The target is a DeoR family transcriptional regulator from Vibrio taketomensis, a member of a family of bacterial proteins that control genes by binding DNA; the stretch used here may be one domain of it: MLAQQRKSIIEAMVKEKGSLKVSDLSEEFNVSQETIRRDIDKLQEECTNIVKIHGGVCYVSDNGVPSTVRKNLLVEEKLELAKISFFN

The binder is a nanobody, and it starts from this sequence: EVQLVESGGGLVQAGGSLRLSCAASGSGYSLNDPRWYRQAPGKQRELVASITDTGYIKYVDSVKGRFTISRDNAENTLYLQMNSLKPEDTAVYYCWDIDDDDGIRYYWGQGTQVTVSS

In silico complex, binder last:
Amino acid sequence: MLAQQRKSIIEAMVKEKGSLKVSDLSEEFNVSQETIRRDIDKLQEECTNIVKIHGGVCYVSDNGVPSTVRKNLLVEEKLELAKISFFN
Amino acid sequence: EVQLVESGGGLVQAGGSLRLSCAASGSGYSLNDPRWYRQAPGKQRELVASITDTGYIKYVDSVKGRFTISRDNAENTLYLQMNSLKPEDTAVYYCWDIDDDDGIRYYWGQGTQVTVSS
Repeated sequence: MLAQQRKSIIEAMVKEKGSLKVSDLSEEFNVSQETIRRDIDKLQEECTNIVKIHGGVCYVSDNGVPSTVRKNLLVEEKLELAKISFFN
Repeated sequence: EVQLVESGGGLVQAGGSLRLSCAASGSGYSLNDPRWYRQAPGKQRELVASITDTGYIKYVDSVKGRFTISRDNAENTLYLQMNSLKPEDTAVYYCWDIDDDDGIRYYWGQGTQVTVSS
């Protein structure tokens, strides 16, 4: 599989799932974790909706809201509390 | 608790310059891939500039050549040098960062007002 094809698939997967781990992508594509990290670095350069995080990658909306907030209700609740604290 | 605190905004004439700072604090927190966003009255918040942990920089087209994003990892601070300011740059400017220490977390600063008079 060409590196460009792999990057396109990773982008689509992250957009759909909200976030993915480097280790899971390494297994999925049967490539080293270093190869996956390079792909993520390039995706982040190409797309402002792709953001590298510790051990993984996530999708962020145009206004800065991570998609994974919907999948992690506790994280979403903490983010809302942080917004409230900021404006107090 | 992580806090992002912006400073350096103000009133400036068109063609002028401002330097924004965003100081990040919190036990053990370091800026990851921080960004500047801005929001003009009645408009949606938009990305202005980003800088990755590897030093890759991206700007929205309307500020290219006029704005310079930078970071000082030792001071845990993000900067935006804004030159050749235009009335269209008038907005509240926000610092943003994201982290995953035990679940995804993202942070906004309180914002700093930039007003460019003609």

Everything below, structures and outcomes alike, is computed by a structure prediction model, and none of it has been tested in the laboratory. Residues are numbered sequentially along each chain, not by an antibody scheme.

The site on the target has two characters. One side is a helix with polar and acidic residues, Asp41, Gln44, Glu45 and Glu46, leading into a loop at Cys47 and Thr48. The other is a mostly greasy patch on strands and a neighboring loop: Val51, Ile53, Cys58, Val60 and Pro66, with Lys52, His54 and Gly64 close by. In the starting model, the nanobody's first two binding loops, CDR1 and CDR2, face the helix. There Asp33 hydrogen-bonds to Gln44, Arg35 to the backbone of Thr48, and Lys58 to the backbone of Glu45 and Glu46, while Asp53 forms a salt bridge with Lys52 and Tyr56 packs against Glu45. The third loop, CDR3, covers the greasy patch with Trp96, Ile98, Ile104 and Tyr106.

What happens if two CDR3 residues over that patch change together, as Ile104Val/Tyr106Lys? The candidate is predicted to be strongly deleterious, so the starting design remains the best design so far. Ile104 had packed on the target's Ile53 and Thr68, and Tyr106 on Pro66; with the mutations, the model offers no pose reliable enough to read contacts from. One likely reason is that lysine puts a charge where an aromatic ring had met a proline.

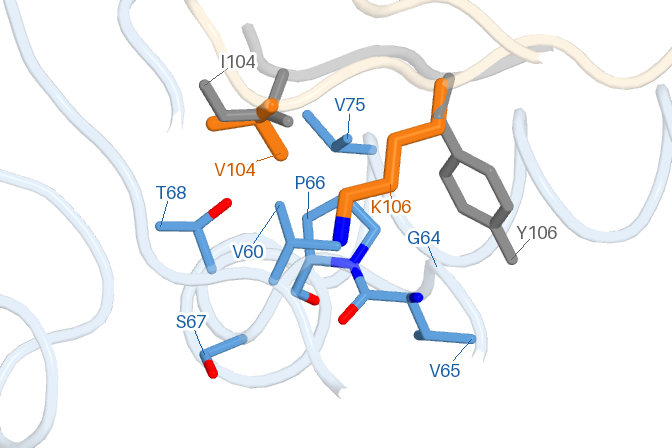
Ile104Val and Tyr106Lys, laid onto the earlier design's pose, near target residues Val60, Gly64, Pro66 and Thr68; old side chains are gray, new ones orange and the target's residues blue. The close-ups each come from a single predicted structure, whose polar contacts are dashed; the discussion ignores those that don't recur across predictions.

Does the patch accept a smaller ring and more polar neighbors, in Trp96Phe/Ile104Thr/Arg105Glu? This candidate comes out behind in the prediction, and the best design so far stands. Trp96 had packed on Val60 and Gly64 and hydrogen-bonded to the backbone of Gly64, while Arg105 had no lasting target contact. The new interface can't be placed with confidence. Phenylalanine is aromatic but can't form a side-chain hydrogen bond, which may be part of the loss, though three mutations arrive at once.

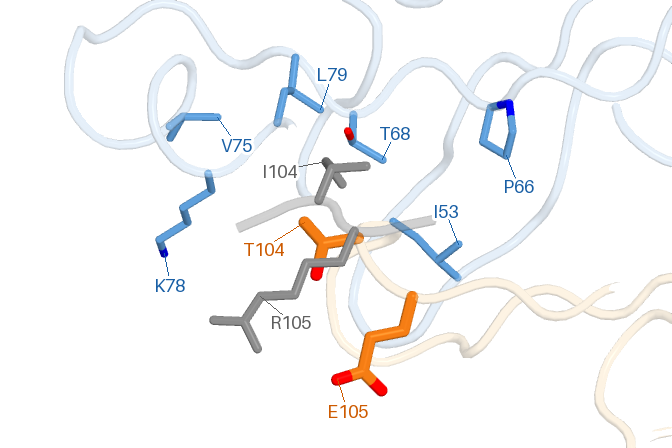
Ile104Thr and Arg105Glu beside target residues Ile53, Pro66, Thr68 and Lys78.

Suppose valine returns at 104, this time with a larger aromatic at 106: how does Ile104Val/Tyr106Trp fare? It is predicted to be neutral, and the best design so far is kept. Trp106 packs on Pro66 as Tyr106 did, and Val104 lightly touches Ser19, Ile53, Cys58 and Pro66. Since this candidate differs from the first only at position 106, the comparison suggests that lysine there is far less welcome than tryptophan.

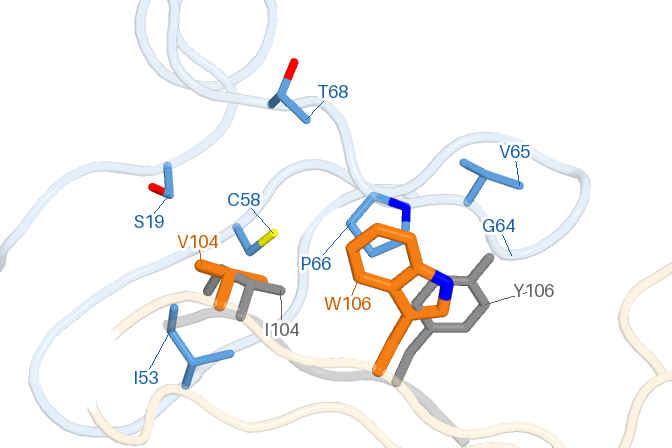
Ile104Val and Tyr106Trp beside target residues Ile53, Cys58, Pro66 and Thr68.

Can histidine stand in for two aromatic residues at once, as Tyr56His/Trp96His? The pair is predicted to be severely deleterious and is not carried forward. Tyr56 had packed on Glu45 in the helix, and Trp96 had held Val60 and Gly64 on the opposite side. No trustworthy pose remains. Histidine is smaller and more polar than either residue, so it probably covers less greasy surface.

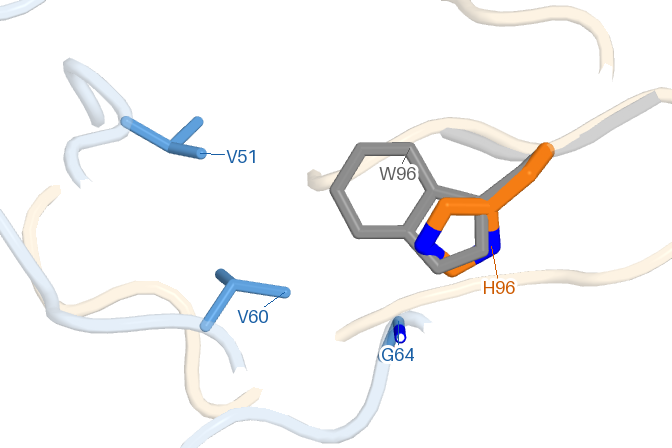
Trp96His, laid onto the earlier design's pose, near target residues Val51, Val60 and Gly64.

And what of Asp33Tyr/Trp96Glu/Ile98Met, which touches both halves of the site? In the prediction it falls far behind, leaving the best design so far unchanged. The starting contacts were Asp33 with Gln44, Trp96 with Val60 and Gly64, and Ile98 with Ile53 and Pro66; none can be traced reliably afterward. Glutamate in place of Trp96 would set a negative charge against a nonpolar surface, a plausible cost, but the three mutations aren't separated.

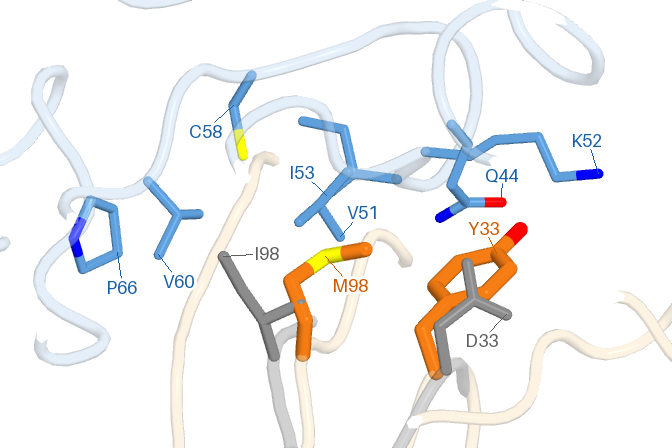
Asp33Tyr and Ile98Met, laid onto the earlier design's pose, near target residues Gln44, Lys52, Ile53 and Pro66.

Would Ile98Met behave differently alongside Ser30Arg? The candidate comes out ahead in the prediction and becomes the best design so far. Met98 packs on Val51, Cys58, Val60 and Pro66, a wider set than Ile98 reached. The pose shifts, and Asp100 gains a backbone-to-backbone hydrogen bond with His54, while it and Ile104 give up some packing. Arg30, like Ser30, makes no lasting target contact. Methionine's long nonpolar side chain seems to suit the patch, though Arg30's share is unknown.

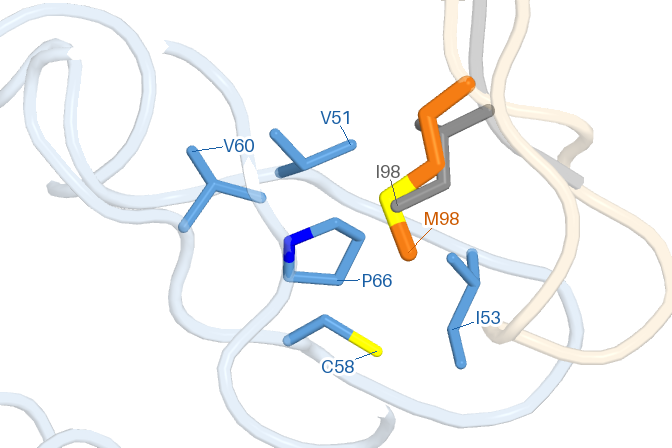
Ile98Met beside target residues Val51, Cys58, Val60 and Pro66.

Are the two positive side chains near the helix replaceable by neutral ones, as Arg35Gln/Lys58Gln? Together these mutations are predicted to be highly deleterious, so neither is kept. Arg35 had hydrogen-bonded to the backbone of Thr48 and packed on it; Lys58 had done the same on Thr48 while bonding to the backbone of Glu46. The model settles on no dependable arrangement. Glutamine is shorter than either residue and uncharged, and both differences could matter beside an acidic helix.

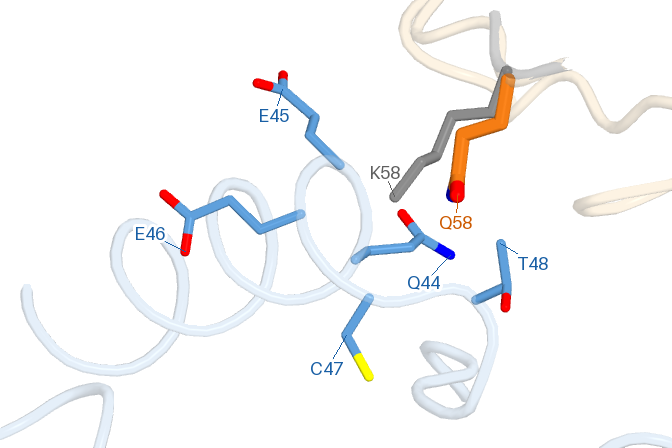
Lys58Gln, laid onto the earlier design's pose, near target residues Glu45, Glu46 and Thr48.

What if isoleucine goes back in at 98 while the loop around it gains bulk, in Met98Ile/Asp99Tyr/Gly103Leu? This is predicted to be deleterious, and Met98 stays. Ile98 packs only on Val51, Tyr99 finds no lasting contact, and Leu103 grazes Glu76 where the backbone of Gly103 had hydrogen-bonded to Thr68. The pose moves again, and Asp100 loses its bond to His54. The narrower reach of Ile98 fits the result, but the other two mutations may contribute.

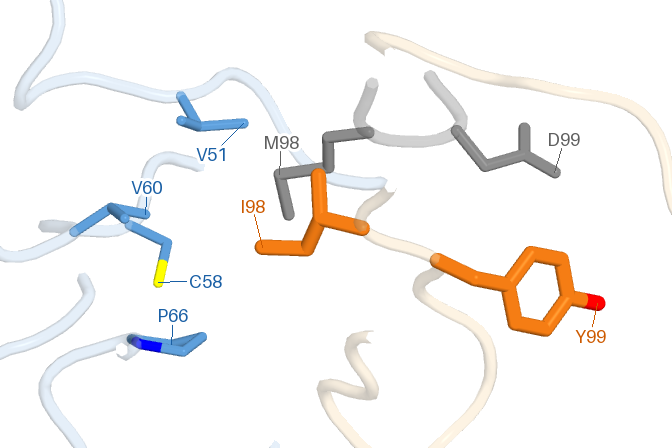
Met98Ile and Asp99Tyr beside target residues Val51, Cys58, Val60 and Pro66.

How much does the helix side tolerate greasy side chains, as in Arg35Leu/Asp53Trp/Gly103Leu? Very little, it seems: the candidate is predicted to be strongly deleterious and is dropped. Arg35 had bonded to the backbone of Thr48, Asp53 had paired with Lys52, and Gly103 had bonded to Thr68 through its own backbone. No pose can be relied on now. Leucine can't replace arginine's hydrogen bond, nor tryptophan the salt bridge.

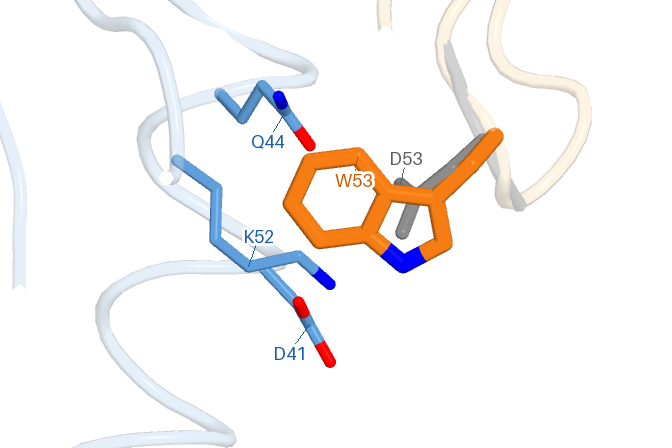
Asp53Trp, laid onto the earlier design's pose, near target residues Asp41, Gln44 and Lys52.

Does a longer acid help at 33 when lysine is tried again at 106, in Asp33Glu/Tyr106Lys? The prediction puts this candidate far behind, and the best design so far is untouched. Asp33 had hydrogen-bonded to Gln44, and Tyr106 had packed on Pro66 and Val69; the replacement contacts are unresolved. As before, a charged lysine is a poor match for a mostly nonpolar spot, while the effect of Glu33 can't be separated.

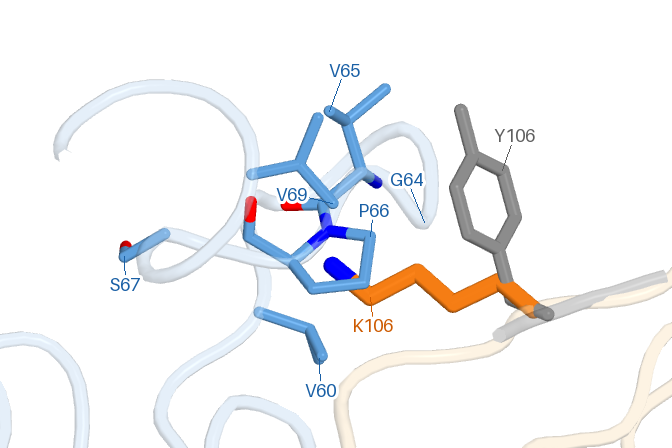
Tyr106Lys, laid onto the earlier design's pose, near target residues Gly64, Pro66 and Val69.

CDR3 carries a run of aspartates, so what if two of them change along with Tyr106, as Asp99Asn/Asp100Tyr/Tyr106Ser? The trio is predicted to be highly beneficial and becomes the best design so far. Asn99 hydrogen-bonds to the backbone of His54, where Asp99 had only grazed Ile53. Tyr100 lightly touches Ile53 and His54 in place of Asp100's backbone bond, and Ser106 still packs on Pro66 but leaves Val69. The pose shifts too: Arg45 now bonds to the backbone of Asn63, and Trp96 packs on Val51 instead of Gly64. Less crowding of negative charge in CDR3 may help, though no single mutation can claim the gain.

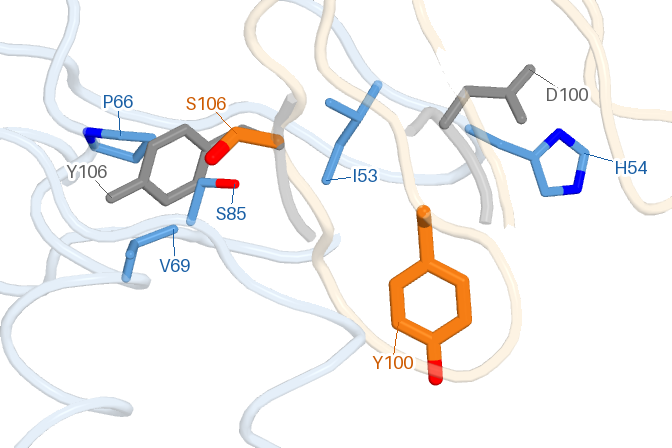
Asp100Tyr and Tyr106Ser, with the old binder laid onto the new pose, beside target residues Ile53, His54, Pro66 and Val69.

Next, can CDR1 and CDR2 absorb Asn32Leu/Arg35Glu/Asp53Glu? They are predicted to do so very badly, and the mutations are discarded. Asn32 had hydrogen-bonded to the backbone of Lys52, Arg35 to the backbone of Thr48, and Asp53 had paired with Lys52 despite sitting near the like-charged Asp41. Nothing firm can be read from the new model. Reversing the charge at 35 beside an acidic helix is a likely problem, even though Glu53 keeps its negative charge.

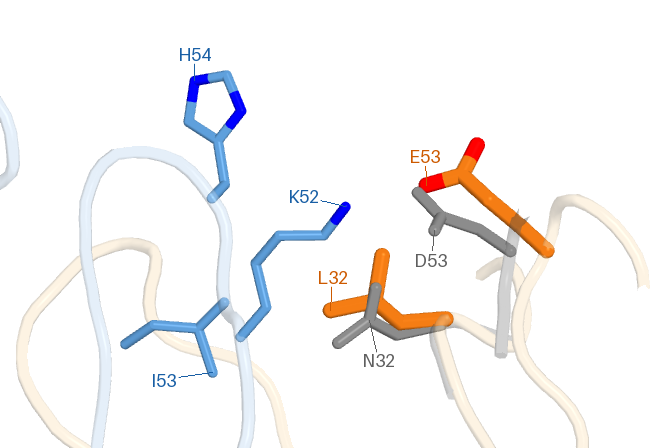
Asn32Leu and Asp53Glu, laid onto the earlier design's pose, near target residues Lys52, Ile53 and His54.

What if both aspartates return while Ser106 stays, as Asn99Asp/Tyr100Asp? The reversal is predicted to be strongly deleterious, so Asn99 and Tyr100 remain. Yet Asp100 packs on Ile53 and His54 and hydrogen-bonds to His54's backbone through both its side chain and its own backbone. Asp99 only grazes Ile53, Ile104 stops packing there, and Arg45 loses Asn63. The contacts alone don't account for so large a drop; restored crowding of negative charge is one possibility.

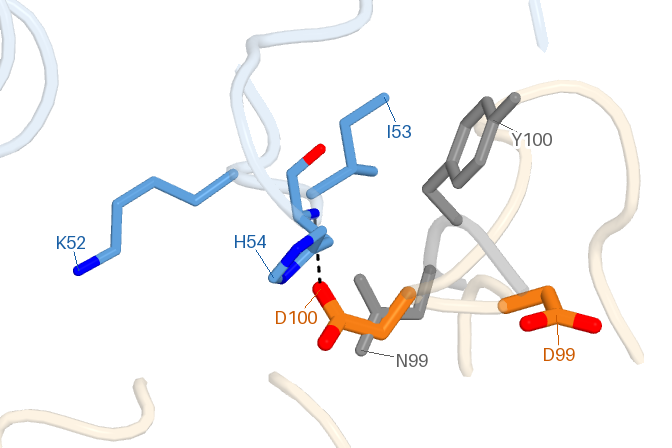
Asn99Asp and Tyr100Asp beside target residues Lys52, Ile53 and His54.

Is Asp99 itself the difficulty, or can it work with Tyr100 in place and a neutral residue at 33, as Asp33Asn/Asn99Asp? This candidate comes out ahead in the prediction and is the new best design so far. Asn33 keeps the hydrogen bond to Gln44, packs on it, and adds a bond to the backbone of Lys52. Asp99 bonds to both the side chain and backbone of His54 and packs on it. Removing a negative charge near the acidic helix may favor Asn33, but the two mutations are not tested apart.

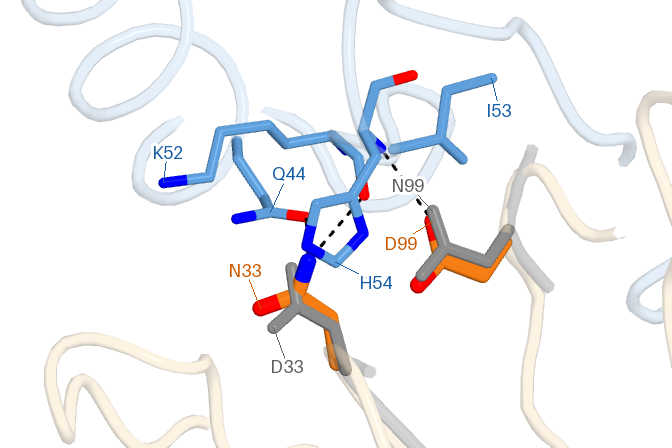
Asp33Asn and Asn99Asp beside target residues Gln44, Lys52, Ile53 and His54.

Could new contacts at the edge of the site add something, through Thr52Val/Gly103Tyr? The pair is predicted to be severely deleterious, and neither mutation is retained. Val52 packs on Gln44 just as Thr52 did, and Tyr103 does gain a hydrogen bond and packing with Glu77. Meanwhile, Asn32 and Asn33 lose their bonds to the backbone of Lys52. Tyrosine's bulk where glycine sat may disturb the loop, though the contacts don't settle it.

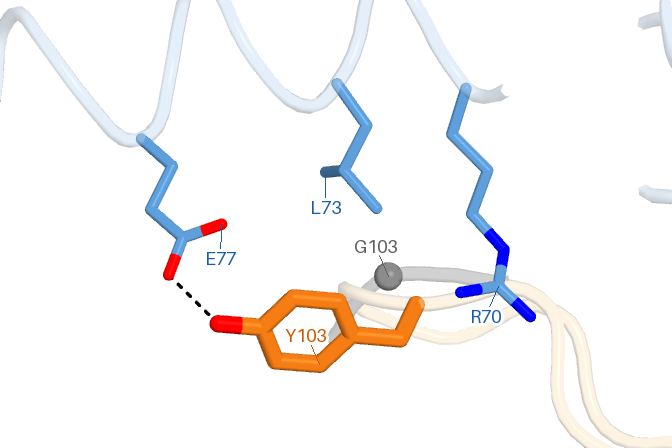
Gly103Tyr beside target residues Arg70, Leu73 and Glu77.

Where does the nanobody go with Arg35Asn/Lys58Tyr/Tyr100His? To another place on the target, and the candidate is predicted to be far worse than the best design so far, which is kept. Asn35 bonds to Gln5 instead of the Thr48 backbone, Tyr58 packs on Ile9, Ala12 and Met13 and bonds to Glu16, and His100 just brushes Leu2. The loss of two positive charges that had faced the acidic helix could loosen the original placement.

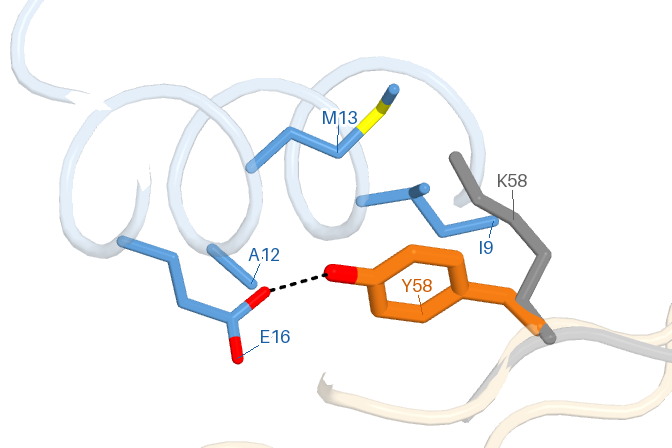
Lys58Tyr, with the old binder laid onto the new pose, beside target residues Ile9, Ala12, Met13 and Glu16.

What do Tyr56Gly/Asp99Leu change at the two ends of the interface? They are predicted to be deleterious, and the best design so far holds. Gly56 scarcely meets Glu45, where Tyr56 had packed, and Leu99 grazes Ile53 after Asp99 had bonded to His54. Lys58 and Met98 pick up some packing, evidently without making up the difference. Leucine has no polar group with which to replace the His54 hydrogen bonds.

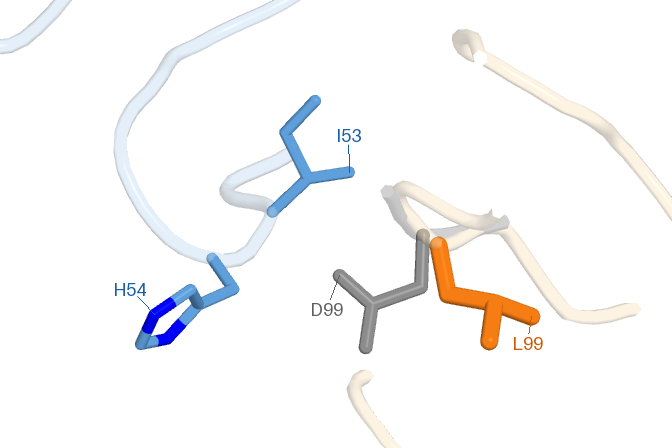
Asp99Leu beside target residues Ile53 and His54.

Will small polar residues serve in CDR3 if an aromatic takes over at 53, as Asp53Phe/Asp99Ser/Tyr100Asn? The prediction is strongly deleterious, so all three are set aside. Asp53 had paired with Lys52, Asp99 had bonded to His54, and Tyr100 had lightly touched Ile53 and His54. The new pose is too uncertain to interpret. Phenylalanine at least removes the charge that Lys52 had answered.

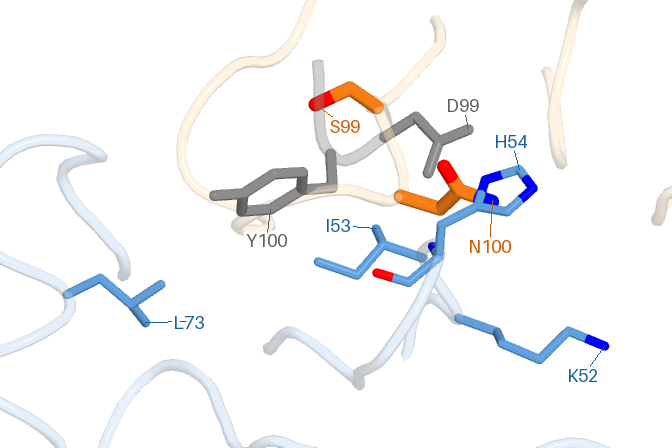
Asp99Ser and Tyr100Asn, laid onto the earlier design's pose, near target residues Lys52, Ile53 and His54.

Does a positive charge facing Glu45 help when Arg35 changes too, in Arg35His/Tyr56Arg/Arg105Gln? Again the candidate comes out far behind in the prediction and is not adopted. Arg35 had bonded to the backbone of Thr48 and Tyr56 had packed on Glu45, while Arg105 had no steady partner. No reliable contacts replace them. Histidine's shorter side chain may fail to do arginine's job, whatever Arg56 contributes.

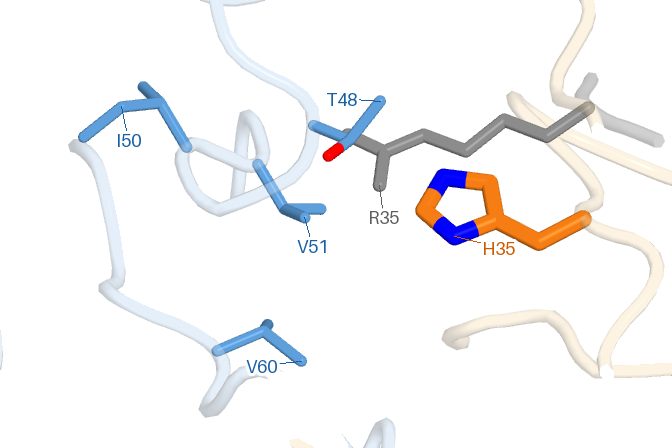
Arg35His beside target residues Thr48, Ile50, Val51 and Val60.

The overall best is therefore the candidate that brought in Asp33Asn and Asn99Asp. It is predicted to be far better than the starting design, from which it differs by Ser30Arg/Asp33Asn/Ile98Met/Asp100Tyr/Tyr106Ser: EVQLVESGGGLVQAGGSLRLSCAASGSGYRLNNPRWYRQAPGKQRELVASITDTGYIKYVDSVKGRFTISRDNAENTLYLQMNSLKPEDTAVYYCWDMDYDDGIRSYWGQGTQVTVSS

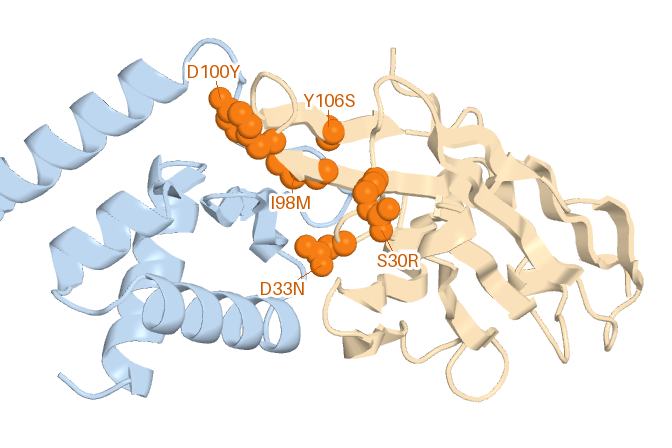
The whole final complex, with the target in pale blue, the binder in pale orange and the side chains that differ from the start as orange spheres.

What, then, does this target want from a binder? Over the greasy patch, the predictions favor broad nonpolar side chains: Met98 across Val51, Cys58, Val60 and Pro66, Trp96 on Val51 and Val60 with its bond to the backbone of Gly64, and Ile104 on Ile53 and Cys58. Phenylalanine, histidine and glutamate at 96 all appear in losing candidates. Valine at 104 looks tolerable. Position 106 accepts tyrosine, tryptophan or serine against Pro66 in the right company, but lysine is best avoided.

Facing the helix and its loop, they favor keeping Arg35 and Lys58, which bond to the target's backbone, and Asp53, which pairs with Lys52. Every replacement tried at these positions sits in a strongly losing candidate, though always with other mutations. Asn32 and Asn33 suit the backbone of Lys52, Asn33 also engages Gln44, and Tyr56 is worth keeping against Glu45.

At the tip of CDR3, a side chain that can hydrogen-bond to His54 serves well at 99, where both asparagine and aspartate appear in winning designs, provided Tyr100 sits beside it. Serine, leucine and tyrosine at 99 all come in losing combinations. Gly103 is safer left small, since leucine and tyrosine there never accompany a gain. Arg30 is carried along without a visible contact, so its value remains open.